# A minibinder against a Spirochaetota zinc/iron-chelating domain protein

A tyrosine sat on a short target helix, with acidic side chains nearby and a second tyrosine not far away. This patch, on a zinc/iron-chelating domain-containing protein from Spirochaetota, was the site for a 68-residue helical minibinder. Nothing was measured at the bench: all structures and outcomes were computational predictions.

Target sequence: MHELTQEEIITKLEKRDFKCQQCSRCCRKEPGIVMLTEEDFENARRNLEMTAKDFLSQCCREVYRDSETLVGLIEKKNYDCIFWSDGCIIYEDRPLQCRTFPFWPYLVEDDDAWFYEKNRCPGLNKPGTFTTEQKLDFYNKENDAVYKKWPAKN

Starting binder: MDEERVERLFRSQRSEVRRFFVMRQLIAQMGEEDPDLMDEAYRYAKAGEFEKAMELVRRFIRRMRRAQ

Folding the sequences together gives this model.
């Protein structure tokens, strides 16, 4: 499959508008598994004034992959994010995944992916205030993200 | 959703993380019509059994086509 050049990615970003409609669907009622980078983990635990051990055991869960197991946030039985309580209780320290939505590589690079996401998020294709440079920054940050591996037993 | 386009979207991702994001998106589409099937597909996805999760997504797509 042909990888998009940076120019092609920029062209797609120019056509992709977004403005949050505050519907909370990204935090609620759907499998929205939030994986954490090391930085996300540290920022969230500090926000909640928790030790790394307590944050891992009380707020995180394993996210299984073929090649590795990653750290993600716990969701409730109804799929609500553990940190949803009439708003995100760690909003200022939201994980990278949450801060960069919807400018994730797979959504930007594929028109079908973007089209399907509009069914879930009413903010897609709404006029917003992000510049193309800001959107590209979100894209690159997510594309370059290294997600935290679940720690081995000590 | 079109089964061929969905399969292409899932298979074309260059990393395991990206395939996971796609699969999550597809599973979430099932929730209004078949929350039990969504729950089952999500359990496979949580366990890292992406092929089993995708089989349930394909089953959902085929059923929605028949209902049209």
């Amino acid at each position: 499959m042909h990888e998009l050049t940076q120019e092609e990615i920029i062209t797609k970003l120019e056509k992709r508008d977004f403005k949050c409609q505050q519907c909370s669907r990204c935090c609620r009622k759907e499998p929205g598994i939030v994986m954490l980078t090391e930085e996300d983990f540290e920022n969230a635990r500090r926000n909640l004034e928790m030790t790394a051990k307590d944050f891992l055991s009380q707020c995180c869960r394993e996210v299984y992959r073929d090649s590795e197991t990653l750290v993600g946030l716990i969701e409730k039985k109804n799929y609500d994010c553990i940190f949803w309580s009439d708003g995100c209780i760690i909003y200022e320290d939201r994980p990278l995944q949450c801060r960069t939505f919807p400018f994730w590589p797979y959504l930007v690079e594929d028109d079908d992916a973007w089209f399907y996401e509009k069914n879930r998020c009413p903010g897609l294709n709404k006029p917003g205030t992000f510049t193309t440079e800001q959107k590209l920054d979100f894209y690159n940050k997510e594309n370059d993200a290294v997600y935290k591996k679940w720690p081995a037993k000590n | 959703m079109d089964e061929e386009r969905v399969e292409r979207l899932f298979r074309s991702q260059r990393s395991e993380v990206r395939r996971f994001f796609v699969m999550r998106q597809l599973i979430a589409q099932m929730g209004e019509e078949d929350p039990d099937l969504m729950d089952e597909a999500y359990r496979y996805a949580k366990a890292g059994e992406f092929e089993k999760a995708m089989e349930l997504v394909r089953r959902f797509i085929r059923r929605m086509r028949r209902a049209q």

The helix tyrosine was the target's Y116, and its companion was Y106. The binder's first helix lay against Y116 and the acidic D110 and D112. Its second helix ran past Y106 and the target's loop around P31 and I33, and its third reached E75 and Y79. Each design was compared with the parent sequence, meaning the best one up to that point.

## The two tyrosines

The F21V/Q29L design ranked lower than the starting binder. The binder's F21 had rested against the target's M35, Q97 and Y106, while its Q29 had hydrogen-bonded to the backbone of the target's Y116. The variant could not be placed reliably, so its contacts were unknown. Valine has far less surface than phenylalanine, and leucine cannot make a side-chain hydrogen bond, so either replacement could have been responsible.

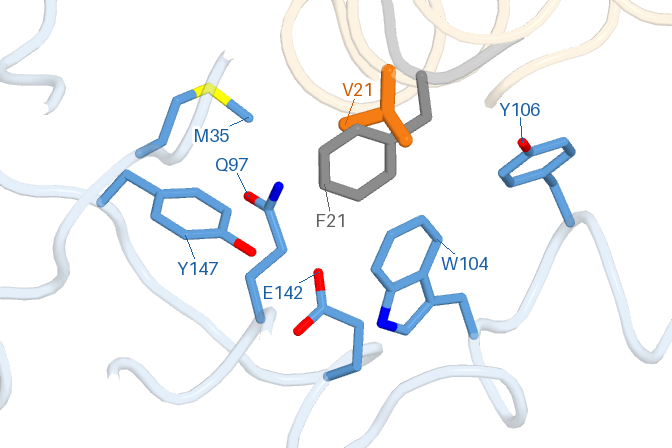
F21V is shown near the target's M35, Q97, W104 and Y106, with the old side chain gray, the new one orange and target residues blue. Each close-up shows one of several predicted models, with close polar atoms joined by dashes; the discussion ignores those that don't recur across predictions.

With L9A, predicted affinity was lower. The binder's L9 had reached from the first helix to the target's D110, A113 and Y116, and without it the model settled on no trustworthy arrangement. A methyl group was probably too short to cover this patch.

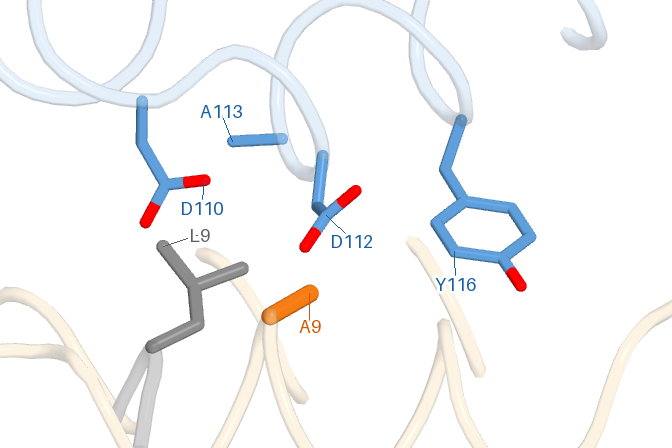
L9A is shown with the target's D110, D112, A113 and Y116.

L9H was also predicted to impair binding, and again the binder's placement was uncertain. Histidine offered more bulk than alanine, but its flat, polar ring may have been a poor substitute for leucine against the target's A113 and Y116.

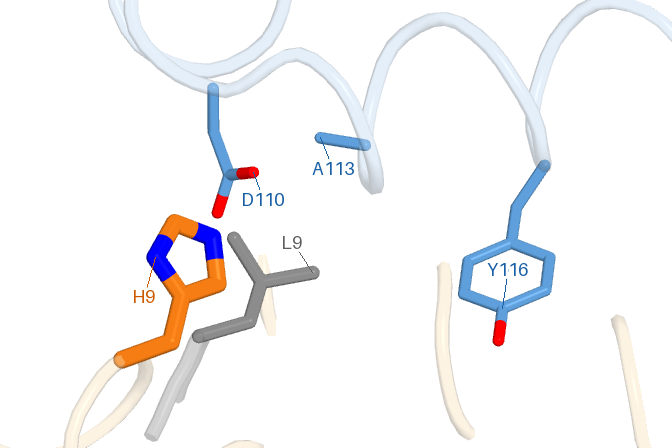
L9H appears beside the target's D110, A113 and Y116.

## The edge at P31

M38Q ranked about level with the parent sequence. Methionine on the binder's third helix had touched the target's P31 and Y79, whereas glutamine kept only P31. The binder's R24 also left P31, and its Y42 lost a hydrogen bond to the target's R61. These contacts seemed to count for little, and M38 stayed.

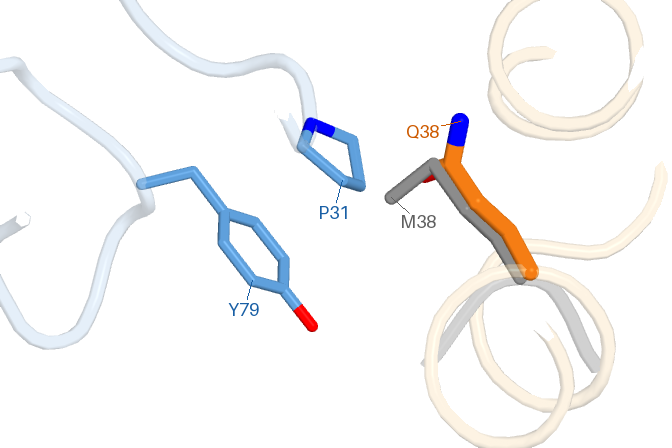
M38Q is drawn with the target's P31 and Y79.

I27L left predicted affinity essentially unchanged. The binder's isoleucine had only grazed the target's P31, and leucine made no lasting contact. Elsewhere, gains such as a salt bridge from the binder's R24 to the target's E117 came with losses at the target's Y116 and P31. The replacement was not kept.

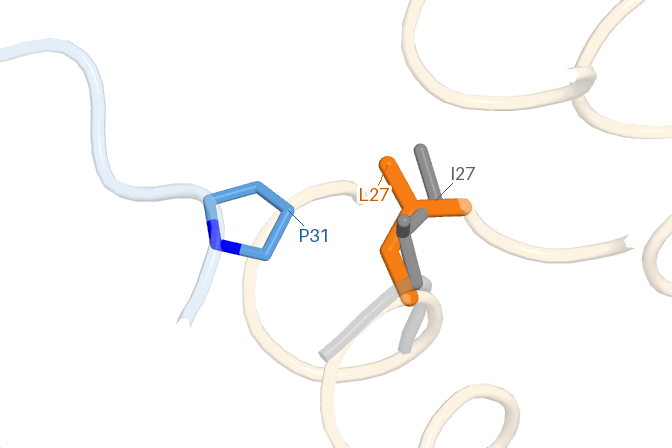
I27L is shown near the target's P31.

## The aromatic patch and its acidic neighbors

The E16I/F21Y design was inferior by the score, with no dependable model of the complex. The binder's E16 had hydrogen-bonded to the target's S67 while sitting close to the like charge of D66. Isoleucine removed that repulsion but offered nothing polar, and tyrosine brought a hydroxyl to the place F21 had held beside the target's M35, Q97 and Y106. Either could have been costly.

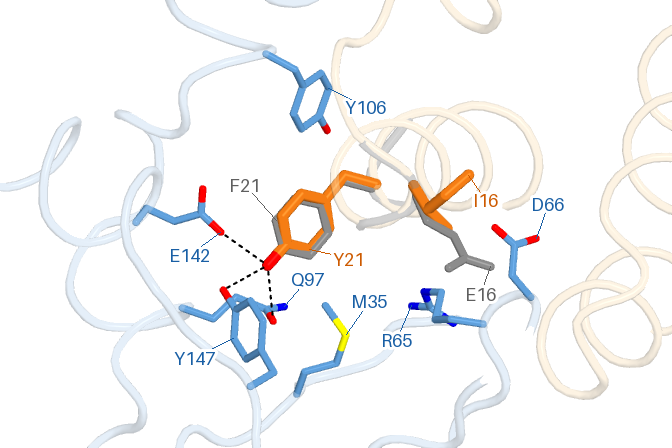
F21Y and E16I are shown with target residues including M35, R65, D66, Q97 and Y106.

R5H/L9V was predicted to destabilize the complex, and its binding mode was unresolved. The binder's R5 had formed a salt bridge with the target's D112, which a shorter, mostly neutral histidine would struggle to keep. Valine also had less reach than L9 toward the target's A113 and Y116. The result fitted a preference for leucine there without isolating it.

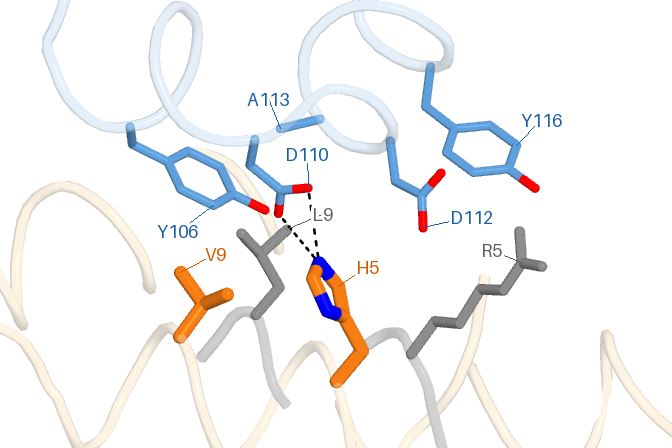
L9V and R5H appear with the target's Y106, D110, D112, A113 and Y116.

## Charges around the site

Predicted affinity was higher for E16S/K46Y, which became the parent sequence. Serine hydrogen-bonded to the target's D66, where glutamate had placed one negative charge beside another. The binder's K46 had made a salt bridge with the target's E75 but lay close to the positive R61. Tyrosine instead hydrogen-bonded to E75, lay against I33, R61 and V63, and made a backbone hydrogen bond with Y64.

Both replacements removed a like-charge pairing, a plausible source of the gain, though their shares could not be separated. The binder's F21 also picked up the target's W104.

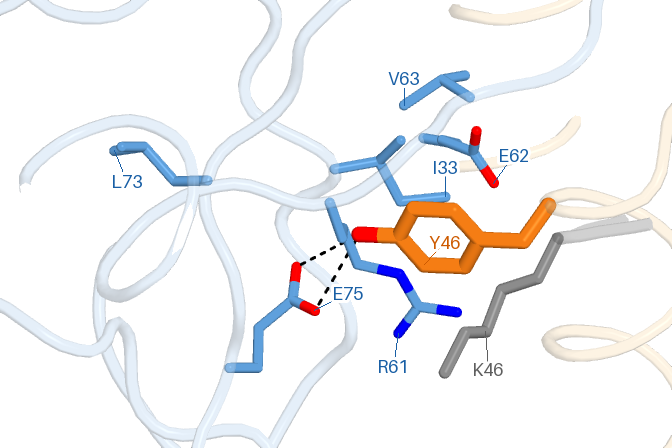
K46Y is drawn among the target's I33, R61, E62, V63, L73 and E75.

R18D was predicted to improve binding and was carried forward. The binder's arginine had looked well placed, touching the target's P105, pairing with E109 and hydrogen-bonding to N143. Aspartate gave all that up and lay against Y106. The whole binder shifted: its S15 met the target's R65 and its S16 gained a backbone hydrogen bond to D66, while its V17 left the target's Y147. The benefit may have come from this new seating, since the aspartate's own contact hardly explained it.

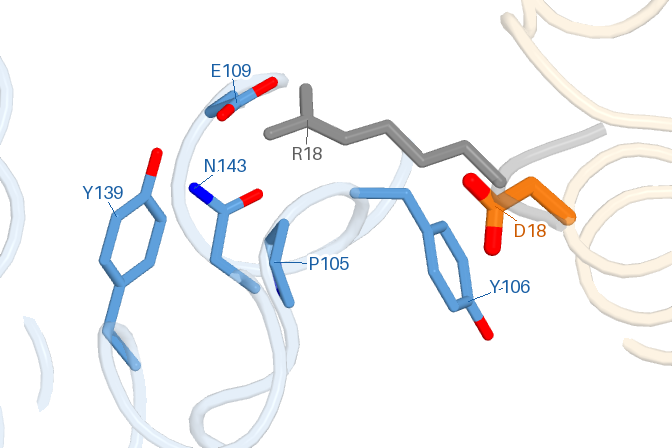
R18D is shown with the target's P105, Y106, E109, Y139 and N143.

## The second helix, from the P31 loop to Y116

R24Q ranked far lower than the parent sequence. The binder's R24 had stretched along the target's E30 and R120 and hydrogen-bonded to the backbone of P31. Glutamine turned to G32 and I33, bonding to the backbone of I33, and the binder's recently gained contacts with the target's R65 and D66 disappeared. Although it removed a like charge near R120, the replacement probably lacked the reach that held the helix in place.

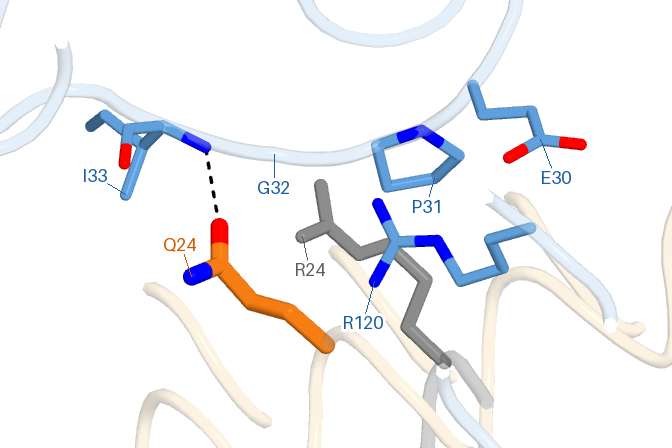
R24Q appears with the target's E30, P31, G32, I33 and R120.

S15D/Q25A was superior by the score and became the parent sequence. Aspartate kept serine's contact with the target's R65, adding a complementary charge, although no salt bridge was seen. The binder's Q25 had touched the target's A113, Y116 and E117, hydrogen-bonding to E117 and the A113 backbone, while alanine touched only Y116. A smaller residue may have let the helix sit more comfortably, but the gain could equally have come from position 15.

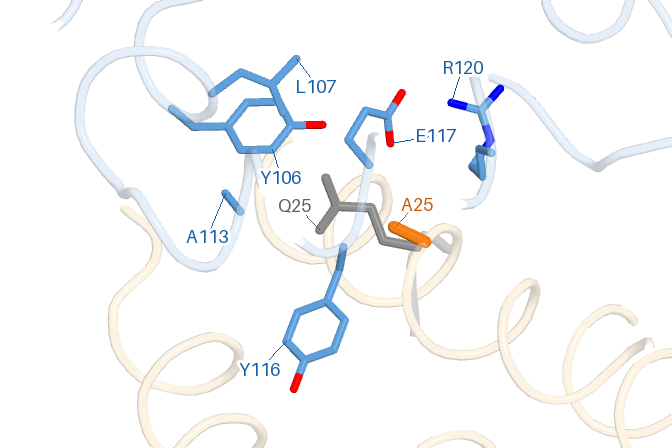
Q25A is shown with target residues including Y106, A113, Y116, E117 and R120.

F21W made no appreciable difference to the ranking. Tryptophan preserved phenylalanine's contacts with the target's I33, W104 and Y106 and added G32, while the binder's S16 lost a hydrogen bond to the target's D66. The patch apparently accepted a larger ring without rewarding it, and F21 stayed.

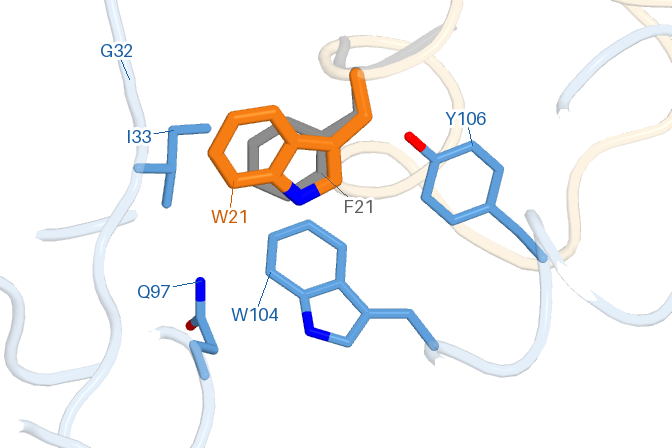
F21W is drawn against the target's G32, I33, Q97, W104 and Y106.

Q29K was predicted to stabilize the complex and was adopted. In the parent sequence, the binder's Q29 had touched the target's Y116 and N119 and hydrogen-bonded to N119. Lysine kept only a contact with N119. Elsewhere, the binder's Q13 gained a hydrogen bond to the target's D110 and its Y42 met Y79, while other contacts lapsed. The lysine's own contacts did not account for the improvement.

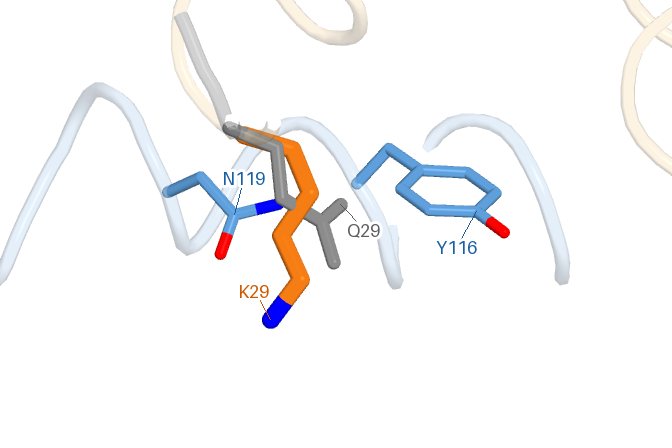
Q29K appears beside the target's Y116 and N119.

For A25L, predicted affinity was lower. Where alanine had touched only the target's Y116, leucine also reached A113, E117 and R120. However, the binder's Q13 lost its hydrogen bond to D110, and its R24 drew away from R120. Leucine may have crowded the helix and put a hydrophobic group against charged side chains. This single replacement supported keeping position 25 small.

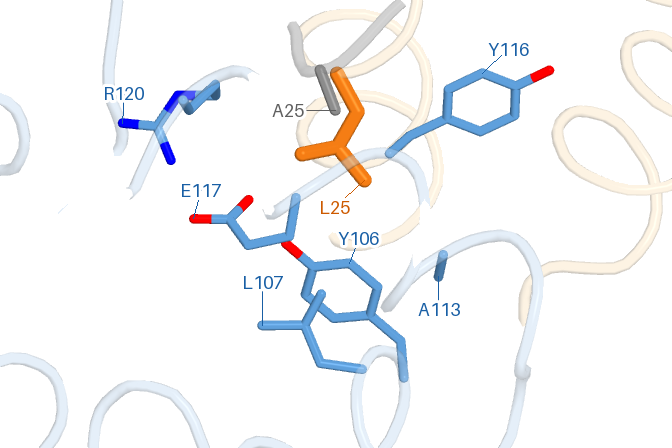
A25L is shown among target residues including A113, Y116, E117 and R120.

## The face of Y116 and the flanking contacts

L26F was predicted to impair binding severely. Both leucine and phenylalanine at this binder position touched the target's Y116, and the only loss was the hydrogen bond from the binder's Q13 to the target's D110. The rigid ring may have fitted poorly, but the contacts left the size of the drop unexplained.

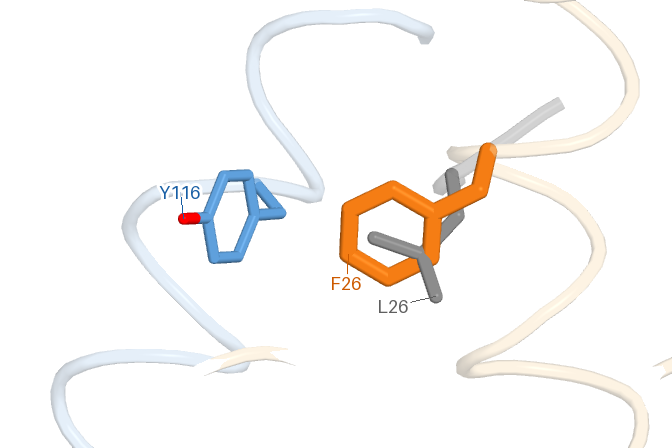
L26F is drawn next to the target's Y116.

M1S/L9Y was far inferior by the score. Serine gave up the contact that the binder's M1 had made with the target's Y116. Tyrosine kept L9's contacts with D112, A113 and Y116 and added D110, but the binder's R8 lost its salt bridges to both aspartates. The larger ring may have displaced that arginine, though the loss of methionine could also have contributed.

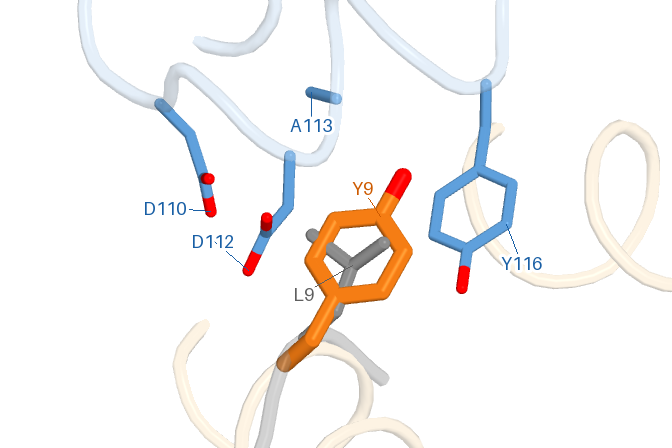
L9Y is shown with the target's D110, D112, A113 and Y116.

Predicted affinity was much lower for R19K/A25K. The binder's R19 had formed a salt bridge with the target's D66, and lysine there found no stable partner. K25 kept alanine's contact with the target's Y116 and gained a salt bridge to E117, yet the binder's L26 came away from Y116 and its K29 from N119. That fitted crowding at position 25, but the lost D66 pairing was another possible cause.

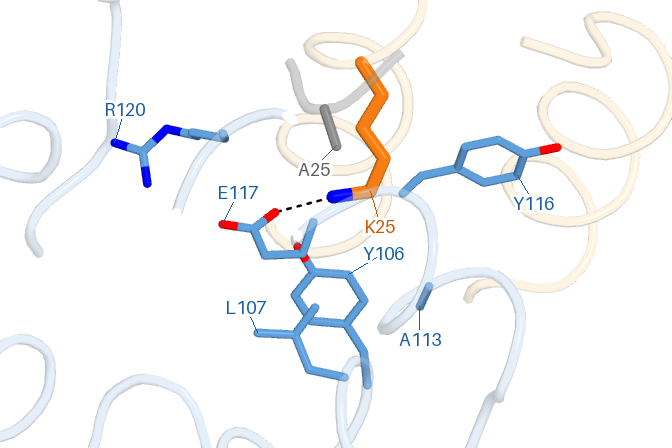
A25K appears with target residues including Y106, A113, Y116, E117 and R120.

F21V/A28V was predicted to destabilize the complex greatly. Valine at binder position 21 held on to the target's Y106 but lost I33 and W104. At position 28, valine met the target's E30 and R120 in place of alanine's N119, while the binder's R24 and Y42 lost interactions with E30. An underfilled aromatic patch and crowding near E30 were both plausible, and neither was tested alone.

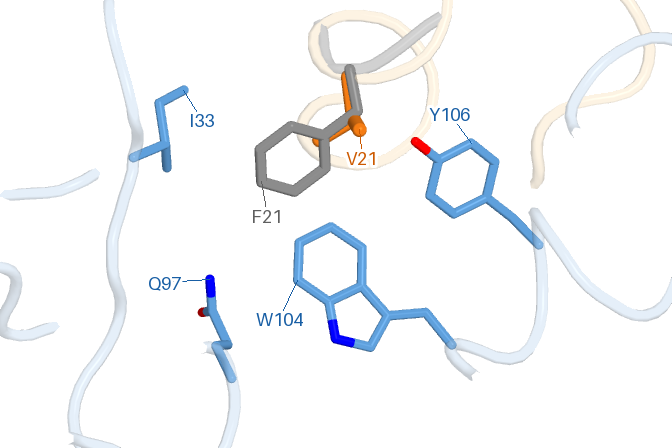
F21V is drawn with the target's I33, Q97, W104 and Y106.

## The interface as a whole

The best design carried S15D/E16S/R18D/Q25A/Q29K/K46Y. It ranked far higher than the starting binder, and its interface was predicted with confidence. Some contacts had moved along the way: the binder's Y46 now lay against the target's P31 and Y79, and its R14 had taken up E109 and N143, the former partners of R18.

Best sequence: MDEERVERLFRSQRDSVDRFFVMRALIAKMGEEDPDLMDEAYRYAYAGEFEKAMELVRRFIRRMRRAQ

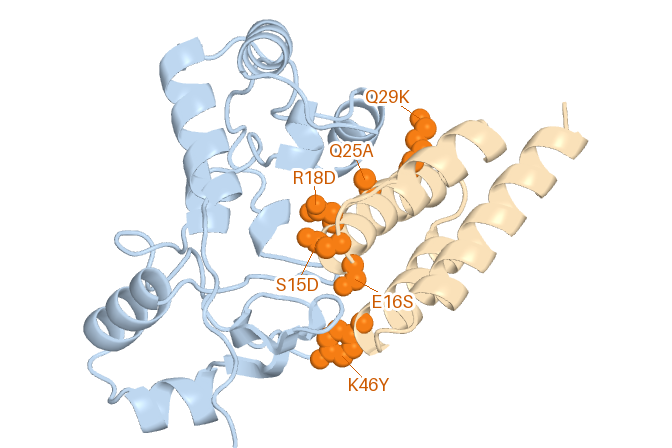
The whole final complex is shown with the target pale blue, the binder pale orange and the side chains that differ from the start as orange spheres.

The predictions favored a closely fitted hydrophobic center. On the binder, that meant leucine at 9 and 26 and alanine at 25 against the target's Y116, plus phenylalanine at 21 against I33, W104 and Y106, where tryptophan did about as well.

Around that center, they favored the binder's R24 reaching the target's E30 and P31 backbone, aspartate at 18 by Y106 and lysine at 29 by N119. The binder's S16, Y46 and D15 belonged to favorable designs but were never tested singly. Its R5 and R8 paired with the target's D110/D112 patch and its R19 with D66, and designs that disturbed those pairings ranked lower, though always with two replacements at once. Binder positions 27 and 38 tolerated the replacements tried.

The predictions argued against moving away from leucine at binder position 9, adding bulk at 25 or 26 and exchanging R24 for glutamine. Less directly, they disfavored valine at 21 and like charges facing the target's D66 or R61. Extra contacts alone were a poor guide, because larger side chains often touched more of this target while their neighbors lost hold.